Researcher: Which surface does the nanobody cover on this target, a glycosyl transferase family 28 C-terminal domain-containing protein from Alphaproteobacteria?

The target sequence is MILLTIGTMLPFDRLVRVVDRWAGVHREEEVIAQIGDRGVYEPKHMQWMRFVPPDEFAAMVDRSRLLIAHAGTGSFLLAAERARPIVLFPRLAWLGEHTSDHQLQTARWLQHKRGVHIAMTEEELPSAIAAALAQPEVVVEPIPPYAPSPFLSRLRDALLN

The starting nanobody is DVQLVESGGGSVQAGGSLRLSCAASGRTSDINRLAWFRQAPGKEREFVVAIFRKSGFTSYADSVKGRFTISVDNAKDTVYLQMNSLKPEDTAVYYCAANPQGRSLTESSYYWGLGTQVTVSS

Modeller: It covers a patch of strands, loops and a neighbouring helix. All structures and outcomes here are model predictions, untested by experiment. Numbering runs sequentially along each chain, without an antibody scheme.

The binder's CDR2 lays F52 and F57 over a largely hydrophobic area around the target's I32 and M60. Its CDR3 follows the target's stretch from W48 to P53, and R33 in CDR1 forms a salt bridge with E56 on the target's helix. Each variant is compared with the reference, meaning the best design up to that point.

Researcher: What does S108E in the binder's CDR3 do?

Modeller: It ranks better than the starting design and becomes the reference. Neither serine nor glutamate makes a lasting contact with the target here, so the contacts leave the gain unexplained.

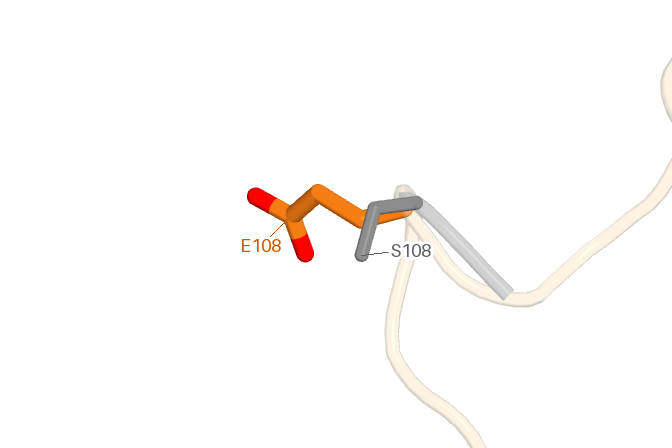
The S108E site, with no target residue near enough to draw; close-ups show the old side chain in gray, the new in orange and target residues in blue. Only one of the repeated predictions is pictured each time, with dashes for its possible hydrogen bonds; the text goes by what most predictions agree on, which may be fewer bonds.

Researcher: And S55D, in CDR2?

Modeller: That variant is far inferior by the score. In the reference, S55 hydrogen-bonds to the target's E30 and Q47; with aspartate, no reliable binding arrangement emerges. Replacing a neutral hydroxyl with a negative charge beside E30 probably turns a favorable contact into repulsion.

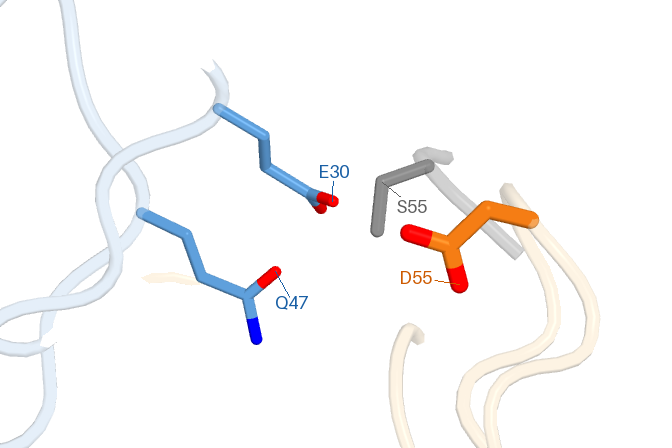
S55D with the target's E30 and Q47.

Researcher: How does G102Q in CDR3 fare?

Modeller: It comes out far behind in the prediction. G102 makes a backbone-to-backbone hydrogen bond with the target's W48, and the glutamine variant cannot be placed with confidence. Such a bond brings the chains close together, which may leave little room for a side chain.

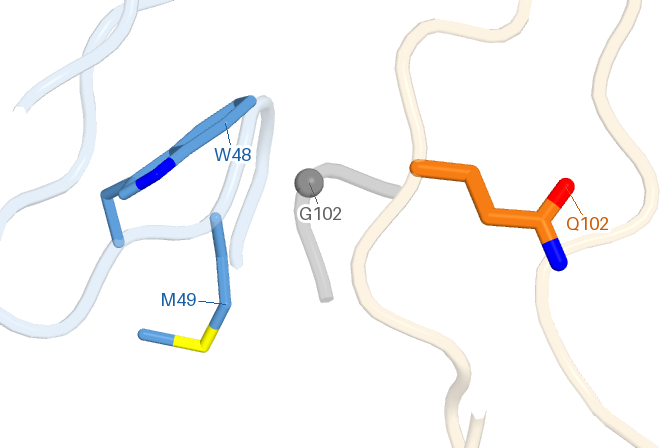
G102Q laid onto the earlier design's pose, with the target's W48 and M49.

Researcher: What about P100L, in the same loop?

Modeller: It ranks much worse. P100 has no persistent contact with the target, yet with leucine the position of the whole binder becomes uncertain. An effect on the loop's shape is possible, but no lost contact at this position accounts for it.

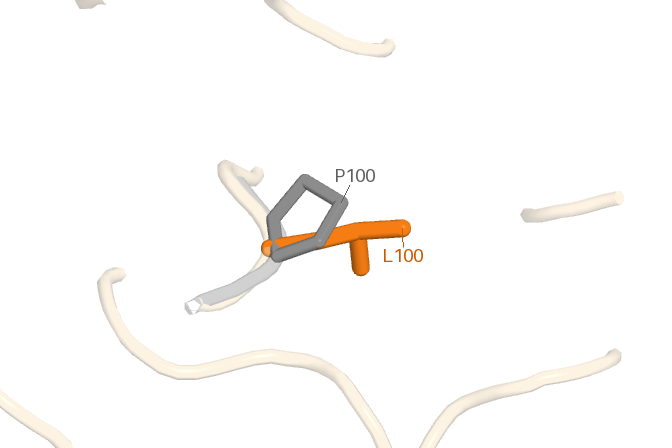
The P100L site, with no target residue close enough to show.

Researcher: What happens with F52V in CDR2?

Modeller: The variant is inferior by a wide margin. The F52 ring rests against the target's I32, Q47, M49 and M60, whereas valine gives no dependable model of the complex. Valine is also hydrophobic, but it is probably too short to span those residues.

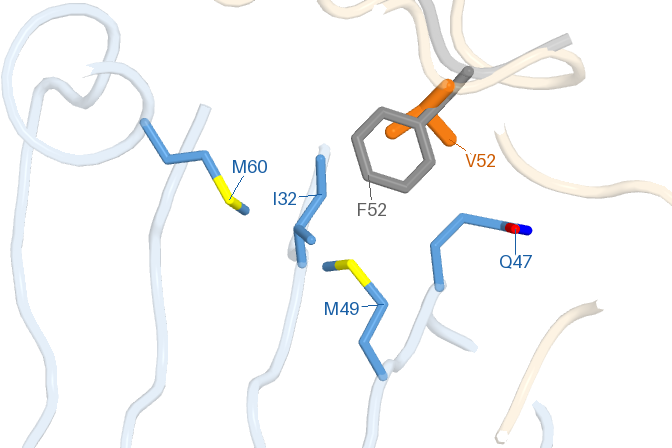
F52V among the target's I32, Q47, M49 and M60.

Researcher: How does R103K in CDR3 compare?

Modeller: It comes out ahead and is carried forward alongside S108E. Arginine only grazes the target's M49, R50 and F51, while lysine makes a backbone-to-backbone hydrogen bond with R50. Elsewhere, the binder's S55 settles against the target's E30, and its N32 loses a hydrogen bond to Q47. Since the charge is unchanged and the new bond uses the main chain, lysine may simply let the loop sit more comfortably.

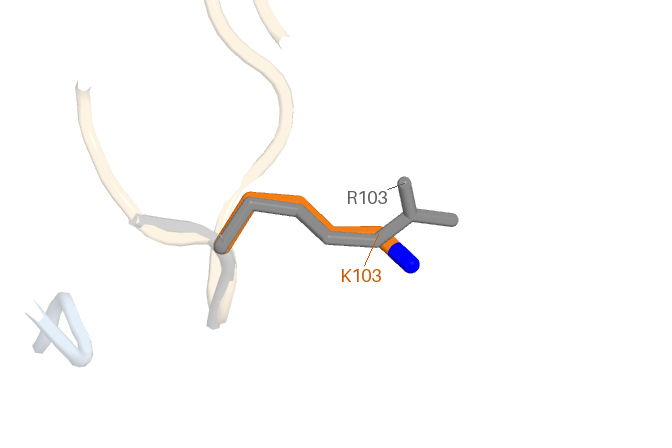
The R103K site, with no target residue within drawing range.

Researcher: What does the prediction make of G102F?

Modeller: It ranks far below the reference. Glycine's backbone bond to the target's W48 gives way to an unresolved complex. An aromatic ring might seem a natural partner for tryptophan, but it probably cannot fit where the backbones meet.

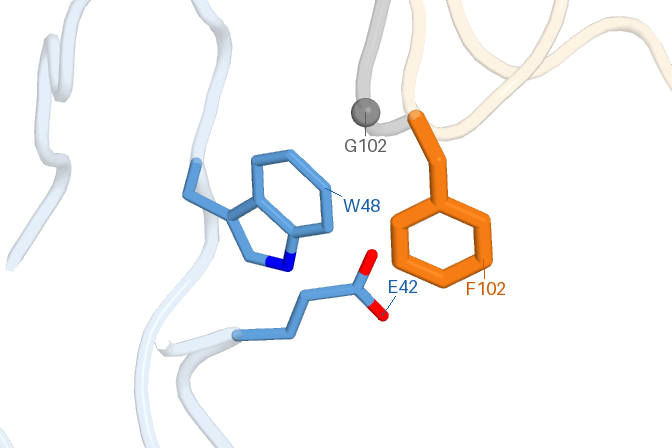
G102F with the target's E42 and W48.

Researcher: And F52P?

Modeller: This substitution falls well behind, by a large margin. It removes the ring lying across the target's I32, Q47, M49 and M60, and no convincing arrangement remains. Proline offers much less surface, and its constrained backbone could also distort CDR2.

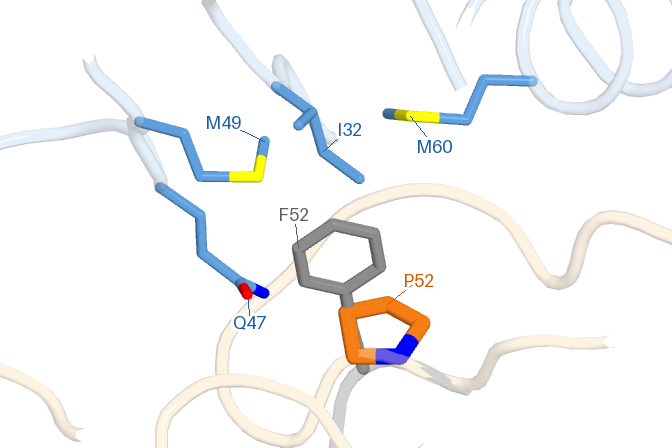
F52P laid onto the earlier design's pose, with the target's I32, Q47, M49 and M60.

Researcher: Where does S59T, at the end of CDR2, land?

Modeller: Far behind the reference. Threonine touches the target's A59 and M60 just as serine does, but the binder's framework loses salt bridges, from its D62 to the target's R82 and from its K65 to the target's D62. An unfavorable approach of K65 to R82 also disappears. The added methyl may nudge this edge of the binder off the helix, although the local contacts do not show that.

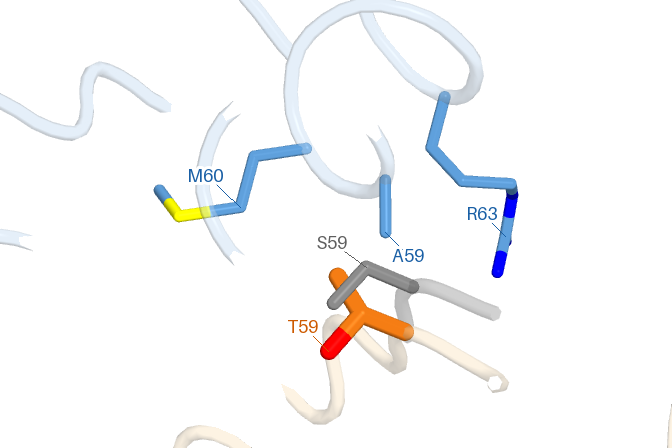
S59T beside the target's A59, M60 and R63.

Researcher: What is the result for G102R?

Modeller: By the score, it is greatly inferior. Where glycine pairs with the backbone of the target's W48, arginine leaves the docking uncertain. The target's acidic E42 is nearby, but any attraction seems insufficient to offset adding a side chain here.

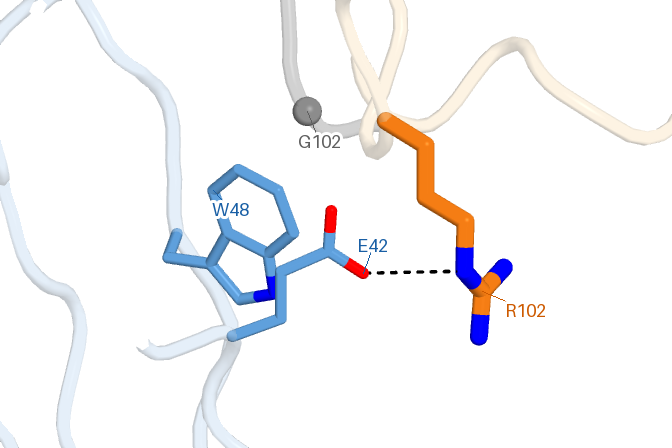
G102R near the target's E42 and W48.

Researcher: What about R33Y in CDR1?

Modeller: It is superior by the score and joins the reference. Arginine's salt bridge with the target's E56 becomes a hydrogen bond from tyrosine, which also leans on the target's M60. The binder's N32 regains its bond to Q47, while K103 loses its backbone bond to R50. Tyrosine plausibly suits this spot because it serves both an acidic and a hydrophobic neighbour.

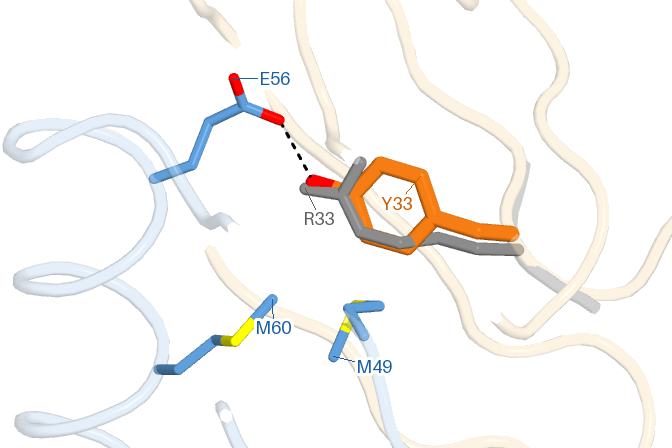
R33Y with the target's M49, E56 and M60.

Researcher: How does G102A do?

Modeller: It ranks much worse. Glycine holds the backbone bond with the target's W48, and adding just a methyl group leaves no trustworthy placement. Together with glutamine, phenylalanine and arginine, this suggests that the position has no spare room or needs backbone angles that only glycine readily adopts.

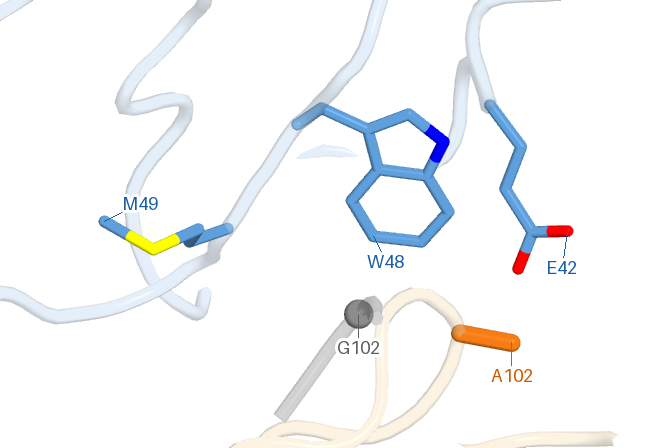
G102A with the target's E42, W48 and M49.

Researcher: And P100R?

Modeller: This variant comes out ahead, so the reference now includes it. Like proline, arginine has no stable contact with the target, but the binder's K103 recovers its backbone bond to the target's R50. The benefit may therefore come through the loop's conformation. Leucine fared badly here in an earlier reference, so removing proline is unlikely to be the whole explanation.

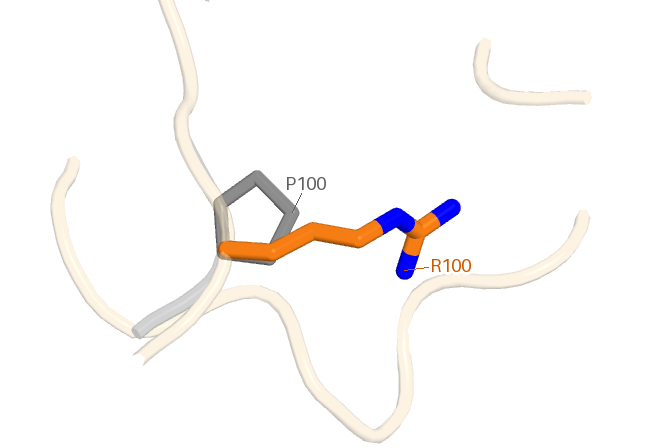
The P100R site, with no target residue near enough to appear.

Researcher: What does Y33H do in CDR1?

Modeller: It is markedly inferior to the reference. Histidine keeps the hydrogen bond to the target's E56 but loses tyrosine's contact with M60. The binder's F57 also leaves M60, and its K65 loses the salt bridge to the target's D62. The smaller ring seems to support the fit against the helix less well, even with the polar contact intact.

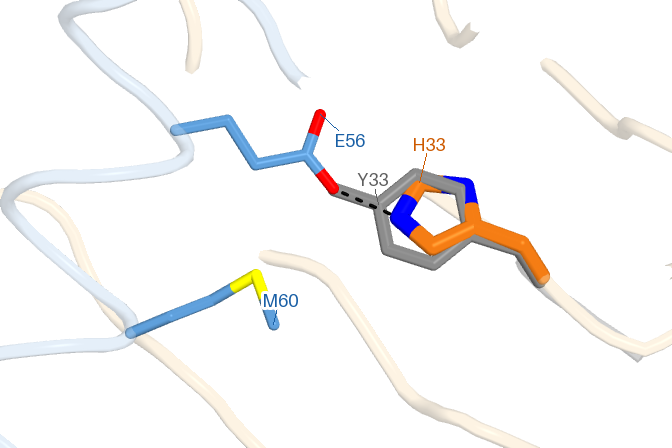
Y33H beside the target's E56 and M60.

Researcher: How does S104E in CDR3 turn out?

Modeller: It ranks far worse. Serine lies against the target's F51, whereas glutamate lies against W48, and the binder shifts. New hydrogen bonds link the binder's N32 to the target's E30, R100 to Q47, and Q101 to the backbone of H45. However, the binder's Y33 loses both E56 and M60, and its framework F47 leaves E56. The longer, charged side chain may not fit the original position, and the new bonds apparently do not make up for the losses on the helix.

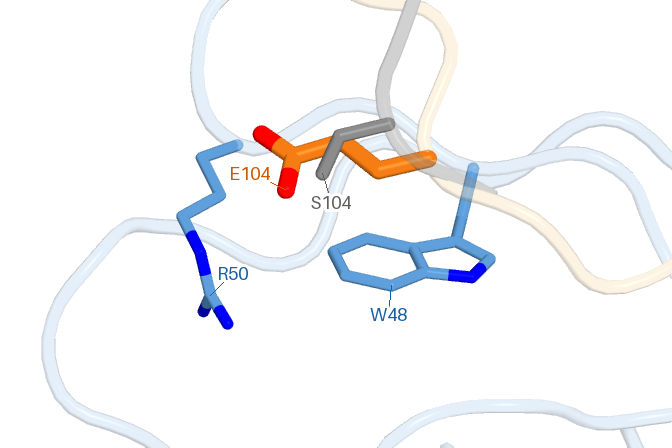
S104E with the target's W48 and R50, the old binder laid onto the new pose.

Researcher: What about F57V in CDR2?

Modeller: The prediction puts it far behind. F57 nestles among the target's M1, I32, M60 and R63, and with valine the model cannot settle on a complex. A short, branched side chain probably leaves much of that surface uncovered.

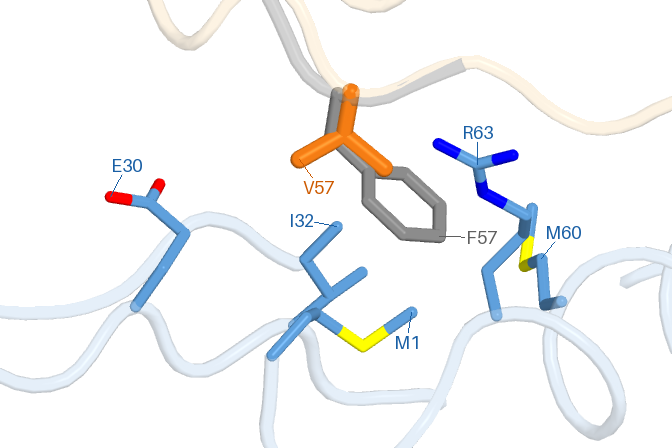
F57V with the target's M1, E30, I32, M60 and R63.

Researcher: And F52Y?

Modeller: It ranks a great deal worse. Phenylalanine fits against the target's I32, Q47, M49 and M60, but tyrosine yields no credible placement despite keeping the ring. Its hydroxyl may be crowded or buried without a partner. Given valine and proline as well, the site appears selective for both size and nonpolar character.

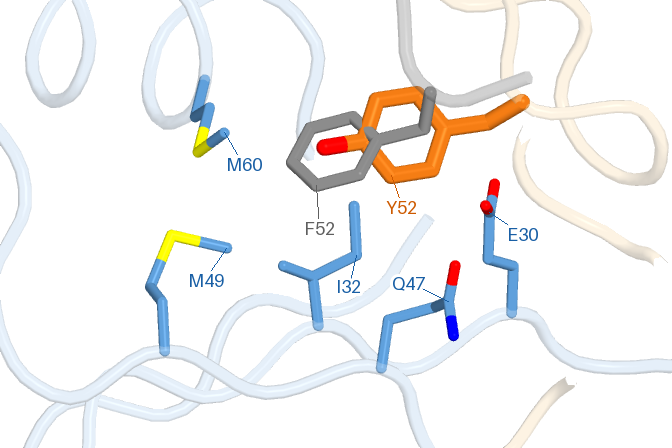
F52Y with the target's E30, I32, Q47, M49 and M60.

Researcher: How does Y33N compare?

Modeller: It is far inferior by the score. Tyrosine reaches the target's E56 and M60, while asparagine leaves the binder without a well-defined position. Asparagine can form hydrogen bonds, but it probably lacks the reach of arginine or tyrosine and offers little surface to M60.

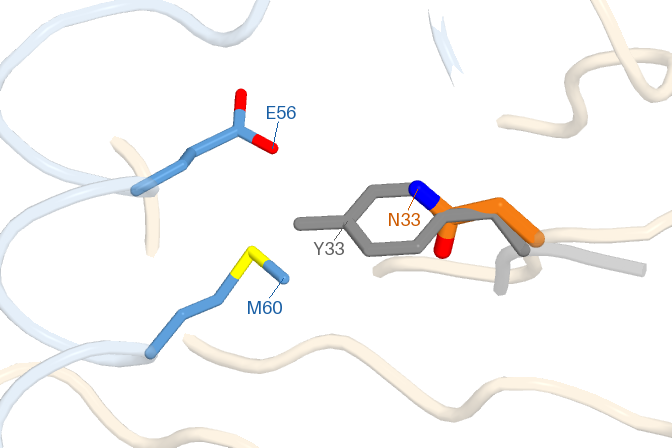
Y33N with the target's E56 and M60.

Researcher: Which design is best overall, then?

Modeller: The one combining R33Y, P100R, R103K and S108E. It ranks far better than the start, and its interface is predicted with confidence.

Its sequence is DVQLVESGGGSVQAGGSLRLSCAASGRTSDINYLAWFRQAPGKEREFVVAIFRKSGFTSYADSVKGRFTISVDNAKDTVYLQMNSLKPEDTAVYYCAANRQGKSLTEESYYWGLGTQVTVSS

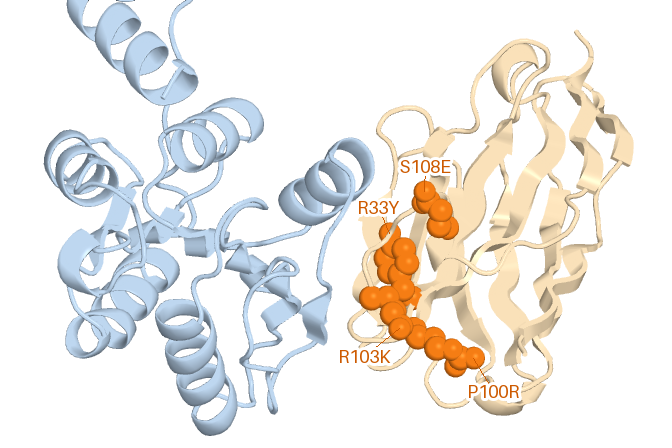
The whole final complex, with the target in pale blue, the binder in pale orange and side chains that differ from the start as orange spheres.

Researcher: What does this target want from a binder?

Modeller: The predictions favor phenylalanines at binder positions 52 and 57, covering the area around the target's I32 and M60. At 33 they favor tyrosine, which both bonds to E56 and touches M60. Serine suits 55, beside the target's E30 and Q47, and 59, against the helix.

In CDR3, they favor backbone pairing, with the binder's G102, K103 and L105 bonding to the target's W48, R50 and F51 respectively, and a small serine at 104. Arginine at 100 and glutamate at 108 are preferred without steady contacts of their own.

The changes they disfavor are any tested replacement of G102, smaller side chains at 33, 52 or 57, a hydroxyl on the ring at 52, an acid at 55 or 104, threonine at 59 and leucine at 100.